# Nanobody variants against a Lacal_2735 family protein

The target is a Lacal_2735 family protein from Flavobacteriia, possibly a single domain of it.

Target sequence: MSRINQLQRYREHLEERYRKLVERANDYKYEDECKSDRSAFKAMRILEKLNKVRYLDKDFSNTTM

Starting nanobody, numbered sequentially along the chain: QVQLQESGGGLVQAGGSLRLSCAAAGRGFSINAMGWFRQAPGKEREFVGTMTWGRGSTYYADSVKGRFIISRDNAKNTVYLQMNSLKPEDTAVYYCAALYQDTSTGEIDYYWGQGTQVTVSS

Predicted complex (target, then binder):
């Protein structure tokens, strides 16, 4: 699997995890505010990782494009 | 679908202050958190701080802790970034980010604002 394909698969994994964390935050919004907040913060941390992956992916794409 | 609009950027001298705003427009969504990122020329976008919509907990990057304060106005779906004791190193385009879920479809996504330039002169 090429380095670009590995980065794309990792990005897709992060996006899926992000969606699950936001869903969990919404599910606990009224039931457990601490768990909701923790899930939302974890989702924000995933966004930071996604920005790093997009930066590296763009570098590789520029090389091949 | 959410639309984010940042405002309040500009030119300020070192030691000065600015207040950024980010309004989330649209309907049919539930916000989980709003936060701020920034990107200096030639660098990757970095986390600045966030406020969660549950308890309203705030989290900050170490580089801005004690100088920047995040607040919100729930009635306006607006988050603010009060930037104090500004340094030339704070010069960047500041982006608002929102984590949300569409209440009708359940679709989960994220959006970035268009960005607002903050320039801190020495």
């Amino acid at each position: 699997m090429s380095r670009i394909n590995q980065l794309q698969r990792y990005r897709e994994h992060l996006e899926e995890r992000y969606r699950k964390l936001v869903e969990r935050a919404n599910d606990y919004k009224y039931e457990d505010e601490c768990k909701s907040d923790r899930s939302a913060f974890k989702a924000m941390r995933i966004l930071e990782k996604l920005n790093k992956v997009r930066y590296l992916d763009k570098d590789f794409s520029n090389t091949t494009m | 679908q959410v639309q984010l609009q940042e405002s309040g950027g500009g030119l300020v001298q070192a030691g000065g202050s600015l207040r950024l705003s980010c309004a989330a427009a649209g309907r049919g969504f539930s916000i989980n958190a709003m936060g701020w990122f920034r990107q200096a020329p030639g660098k990757e976008r970095e986390f600045v701080g966030t406020m969660t919509w549950g308890r309203g907990s705030t989290y900050y990057a170490d580089s801005v802790k004690g100088r920047f304060i995040i607040s919100r106005d729930n009635a306006k779906n607006t988050v603010y970034l009060q930037m104090n004791s500004l340094k030339p190193e704070d010069t960047a385009v500041y982006y608002c980010a929102a984590l949300y879920q569409d209440t009708s479809t359940g679709e989960i996504d994220y959006y970035w604002g268009q960005g607002t330039q903050v320039t801190v002169s020495s």

All structures and binding outcomes here are computational predictions, and none has been measured.

## 1. Tyr110Phe

Tyr110Phe, in the binder's CDR3, is disfavored by the calculation, so the starting design remains the reference. Tyr110 packs against target Tyr18, Leu47 and Leu50, whereas the variant yields no reliable pose. Phenylalanine keeps the ring and lacks only the hydroxyl, which suggests that this group matters, although the starting contacts do not show why.

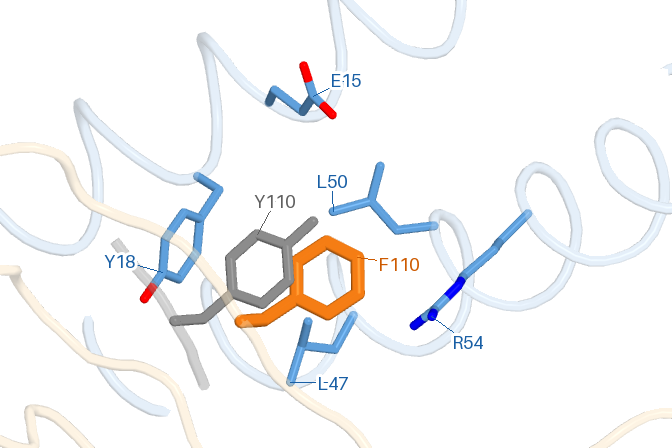
Tyr110Phe near target Tyr18, Leu47, Leu50 and Arg54, with the old side chain gray, the new one orange and target residues blue. Each close-up shows one of several predicted models, with close polar atoms joined by dashes; the discussion ignores those that don't recur across predictions.

## 2. Leu99Gly

With Leu99Gly in CDR3, the calculation shows no clear preference, and the reference stands. Leucine contacts target Tyr18, Val22, Ala43, Met44 and Leu47, while glycine only grazes Tyr18 and Met44. Binder Ala33 gains packing against Met44. The tolerance for losing so much contact suggests that leucine's full bulk brings little net benefit.

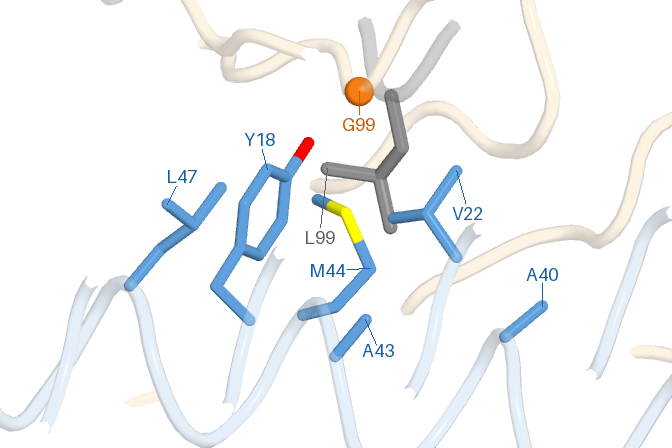
Leu99Gly with target Tyr18, Val22, Ala43, Met44 and Leu47.

## 3. Ala97Leu and Asp109Glu

Ala97Leu and Asp109Glu, both in CDR3, together score level with the reference and are not kept. Leu97 packs against target Met44 and Leu47, where alanine only brushes Leu47. However, Glu109 lacks the backbone hydrogen bond that Asp109 makes to target Tyr18, and binder Tyr110 loses contact with target Leu50. Gains and losses may cancel.

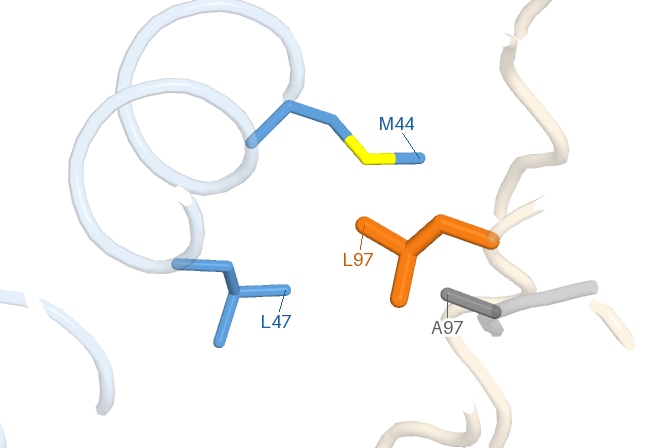
Ala97Leu beside target Met44 and Leu47.

## 4. Arg55Lys and Ile108Thr

Combining Arg55Lys in CDR2 with Ile108Thr in CDR3 is neither favored nor disfavored, leaving the reference in place. Lysine preserves the positive charge, the packing against target Glu33 and Cys34, and the backbone hydrogen bond to target Asp37, which it also packs against. The smaller threonine retains target Val22 but gives up Arg19 and Glu23, contacts that appear dispensable in this combination.

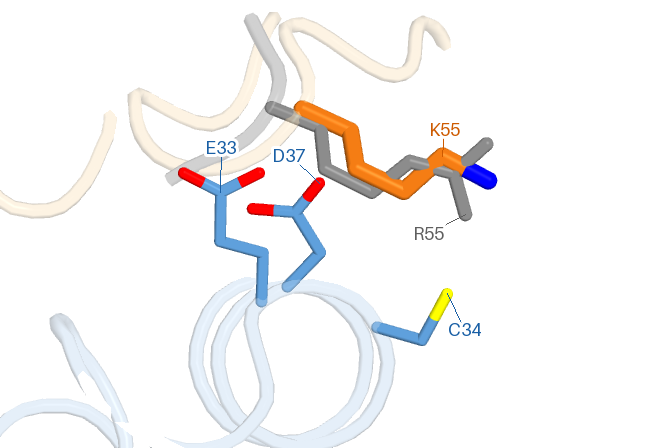
Arg55Lys with target Glu33, Cys34 and Asp37.

## 5. Arg55Asn

Arg55Asn alone makes little difference to the calculation and is not adopted. Asparagine loses target Cys34 but keeps the Glu33 contact and the backbone hydrogen bond to Asp37. Despite these acidic neighbors, a positive charge seems unnecessary here, perhaps because the hydrogen bond does not depend on the side chain.

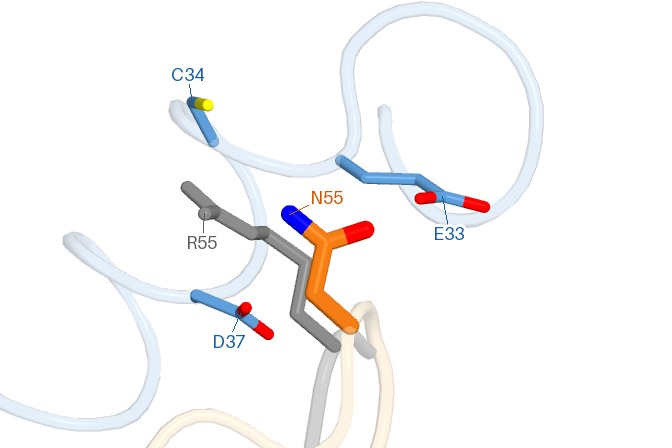
Arg55Asn with target Glu33, Cys34 and Asp37.

## 6. Thr52Val and Ser57Leu

For the CDR2 pair Thr52Val and Ser57Leu, the result is essentially unchanged, and so is the reference. Both original residues hydrogen-bond to target Asp37, and both bonds disappear with the hydroxyls. Val52, similar in shape to threonine, packs against target Asp37, Ala40 and Phe41, while Leu57 makes only marginal contact with Asp37. Added nonpolar packing may offset the lost bonds.

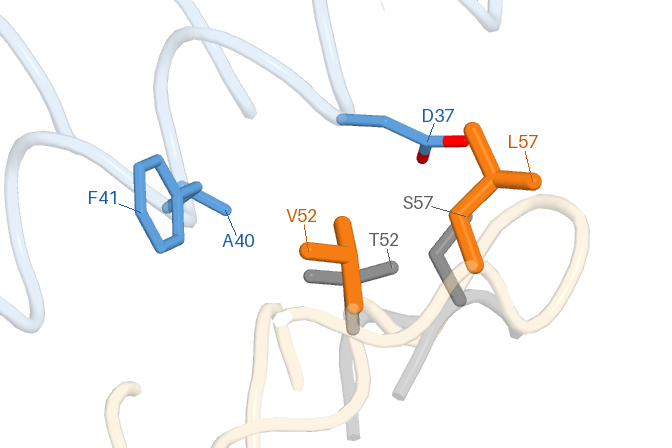
Thr52Val and Ser57Leu with target Asp37, Ala40 and Phe41.

## 7. Gly54Ser

Gly54Ser, in CDR2, comes out about even with the reference and is set aside. Glycine's backbone hydrogen bond to target Asp37 gives way to serine packing against target Lys29. The loop evidently accommodates a small side chain, but this exchange brings no predicted gain.

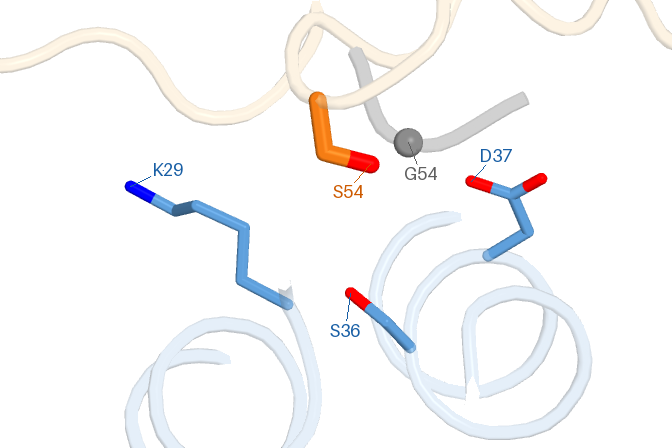
Gly54Ser near target Lys29, Ser36 and Asp37.

## 8. Ile108Met

On Ile108Met the calculation is neutral, so the starting design is still the reference. The flexible methionine keeps target Val22 and Glu23 and trades Arg19 for Asn26. Small gains elsewhere, including binder Leu99 against target Ala40, do not move the outcome. Position 108 appears to tolerate different ways of lying against this helix.

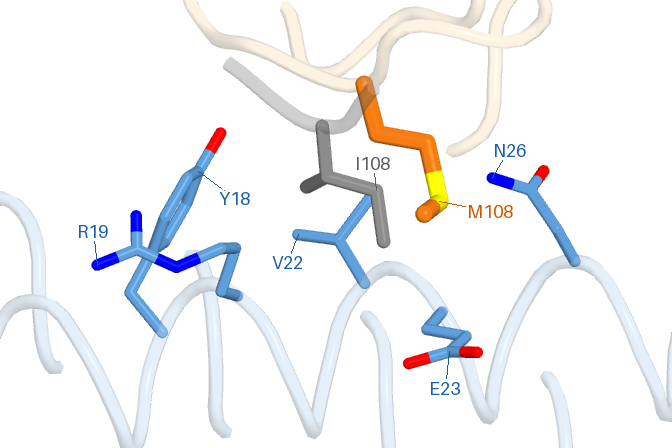
Ile108Met with target Arg19, Val22, Glu23 and Asn26.

## 9. Leu99Val

Leu99Val is favored by the calculation and becomes the reference. Valine retains target Tyr18, Ala43 and Met44 while releasing Val22 and Leu47. Binder Ile108 now reaches target Tyr18, and binder Phe47 gains a backbone hydrogen bond to target Glu48, though that bond also appears in neutral designs. A compact, branched side chain may let the loop settle better than leucine does while supplying packing that glycine cannot.

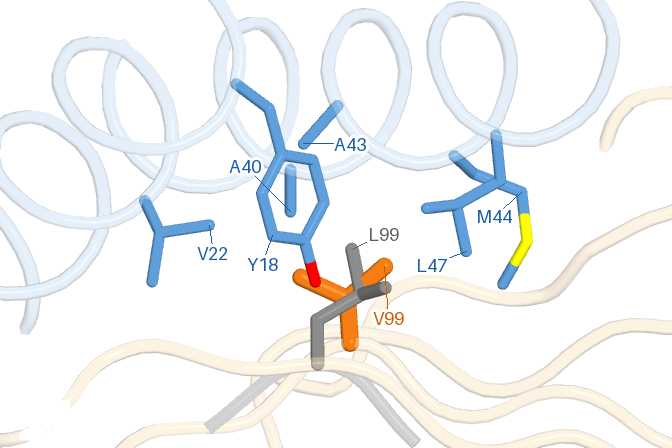
Leu99Val with target Tyr18, Val22, Ala43, Met44 and Leu47.

## 10. Thr52Asn

Thr52Asn is strongly disfavored relative to the Val99 reference and is dropped. Threonine both hydrogen-bonds to and packs against target Asp37, but with asparagine the complex cannot be placed confidently. Because asparagine can also donate hydrogen bonds and valine was tolerated in design 6, shape may matter more here than polarity.

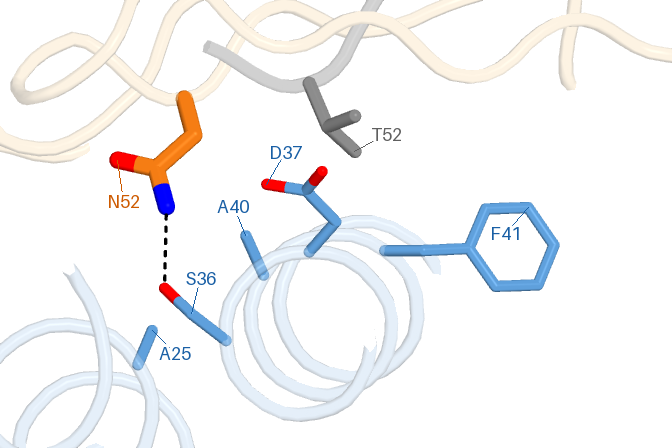
Thr52Asn near target Asp37, Ala40 and Phe41.

## 11. Thr52Tyr and Gln101Glu

Thr52Tyr with Gln101Glu in CDR3 is heavily disfavored, and the reference is retained. In the reference, Thr52 hydrogen-bonds to target Asp37 and Gln101 to target Asn26; the variant has no dependable pose. Tyrosine may be too bulky for its site, and glutamate replaces a neutral amide with a charge, but their effects cannot be separated.

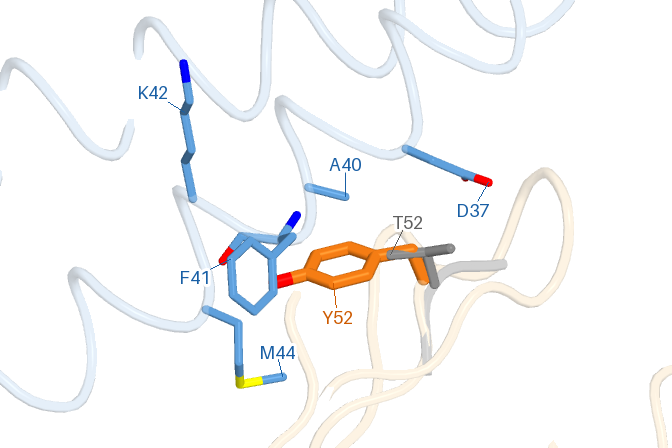
Thr52Tyr, laid onto the earlier design's pose, with target Asp37, Ala40, Phe41 and Met44.

## 12. Gly35Asn and Tyr110Trp

Given Gly35Asn in CDR1 and Tyr110Trp, the calculation prefers the reference by a wide margin. Gly35 lies just within reach of target Met44, and Tyr110 rests against target Tyr18, Leu47 and Leu50. No trustworthy pose emerges for the variant. Both changes add bulk, so crowding at either site is plausible.

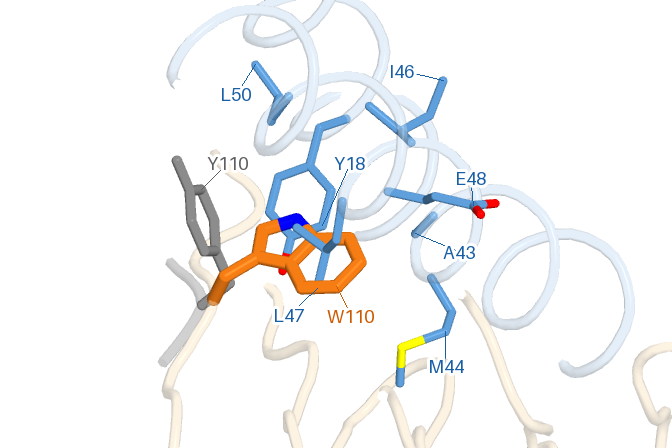
Tyr110Trp, laid onto the earlier design's pose, with target Tyr18, Met44, Leu47 and Leu50.

## 13. Gly54Ala

Gly54Ala is favored and is carried forward alongside Val99 as the new reference. Unlike serine, alanine preserves the backbone hydrogen bond to target Asp37, and it adds packing against target Glu33. Binder Asn32, Thr52 and Val99 pick up target Ala25, Ala40 and Val22, respectively, while binder Arg55 loses its packing on Asp37. A methyl group may add contact and steady the loop without disturbing its hydrogen bonding.

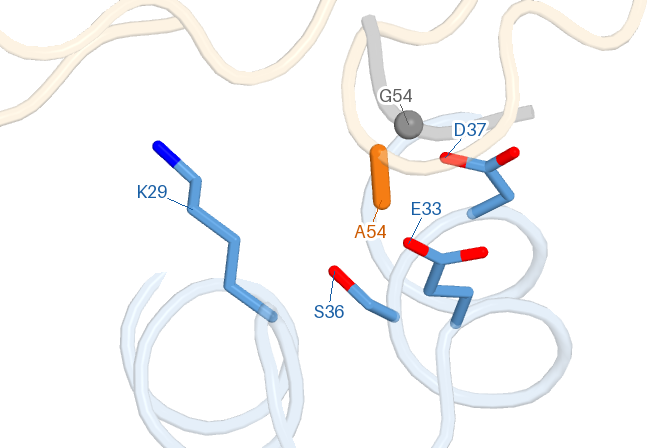
Gly54Ala with target Lys29, Glu33, Ser36 and Asp37.

## 14. Thr52Asp and Tyr110Asp

Thr52Asp plus Tyr110Asp is sharply disfavored, and neither change is kept. Asp52 replaces a hydrogen bond to target Asp37 with a nearby like charge. Asp110 forms a salt bridge with target Arg54, to which the reference's Tyr110 hydrogen-bonds, but it retains only Leu47 among the ring's packing partners. Binder Asp109 also loses its backbone bond to target Tyr18. Repulsion and lost packing probably outweigh the salt bridge, though their shares are unknown.

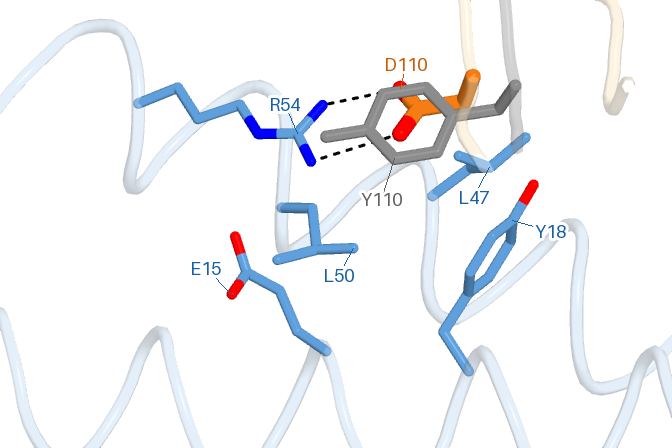
Tyr110Asp with target Tyr18, Leu47, Leu50 and Arg54.

## 15. Thr52Val and Val99Leu

The pairing of Thr52Val with Val99Leu is strongly disfavored by the calculation, and the reference holds. Val52 keeps the packing against target Asp37, Ala40 and Phe41 but loses the Asp37 hydrogen bond. Leu99 lacks valine's contact with target Val22, and binder Gln101 stops packing against target Asn26. Reversing a favored change may contribute, but these modest differences do not fully explain so large a drop. The tolerance for Val52 in design 6 may depend on its surroundings.

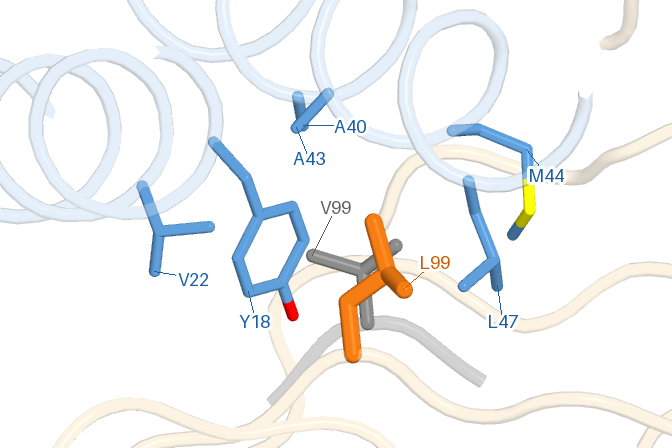
Val99Leu with target Tyr18, Val22, Ala43 and Met44.

## 16. Arg55Phe and Ile108His

Arg55Phe together with Ile108His is favored, and both enter the reference. Phe55 keeps target Glu33 and the backbone bond to Asp37 but loses Cys34. His108 packs against target Tyr18 and Arg19, releasing Val22 and Glu23. Binder Ser57 gains packing and a backbone hydrogen bond with Asp37, while binder Thr52 and Val99 shed some packing. Closer engagement of Asp37 may help, but the benefit cannot be assigned to either change alone.

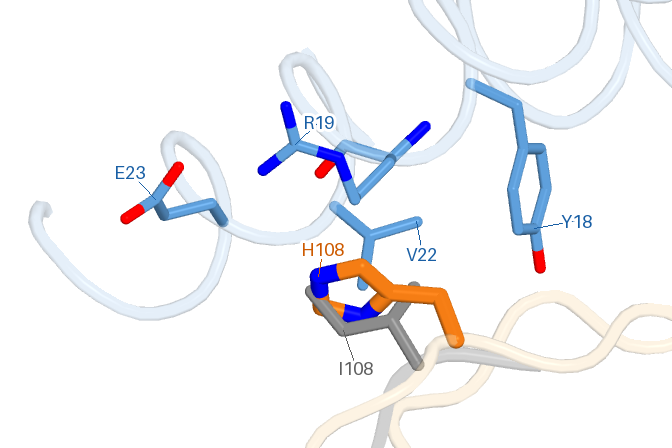
Ile108His with target Tyr18, Arg19, Val22 and Glu23.

## Final design and target preferences

The best design overall carries Gly54Ala, Arg55Phe, Leu99Val and Ile108His. The calculation strongly favors it over the start, and its predicted interface is moderately confident.

Final sequence: QVQLQESGGGLVQAGGSLRLSCAAAGRGFSINAMGWFRQAPGKEREFVGTMTWAFGSTYYADSVKGRFIISRDNAKNTVYLQMNSLKPEDTAVYYCAAVYQDTSTGEHDYYWGQGTQVTVSS

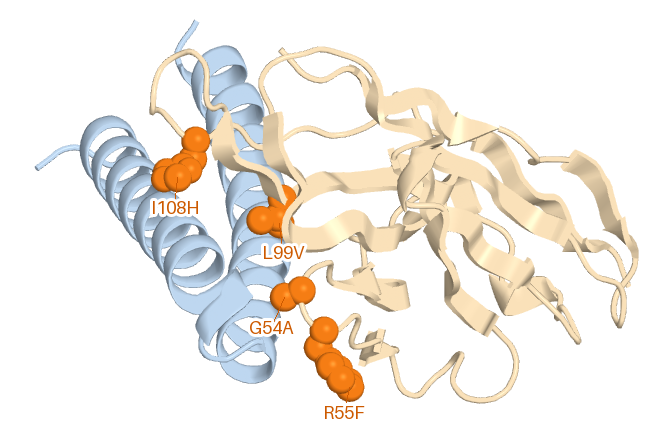
The final complex, with the target pale blue, the binder pale orange and side chains that differ from the start as orange spheres.

Around target Asp37, the predictions favor a CDR2 loop rich in hydrogen bonds, supplied by binder Thr52, Ser57 and the backbone of residues 54 to 57. Position 52 does best with a small, branched hydroxyl side chain, and position 54 with alanine. Position 55 needs no positive charge.

On the target's nonpolar helical surface, they favor compact valine at binder position 99, against Tyr18, Ala43 and Met44. They also favor tyrosine at 110, whose ring covers target Tyr18, Leu47 and Leu50 and which hydrogen-bonds to Arg54. Position 108 is more permissive, with histidine favored in combination with Phe55. Binder Ser30, Asn32 and Gln101 add hydrogen bonds to target Lys29 and Asn26, while binder Phe37, Phe47 and Tyr59 pack around target Phe41 and Met44, although these contacts were not tested individually.

The predictions argue against asparagine at 52 and phenylalanine at 110. On the weaker evidence of paired changes, they also discourage bulk or negative charge at either position.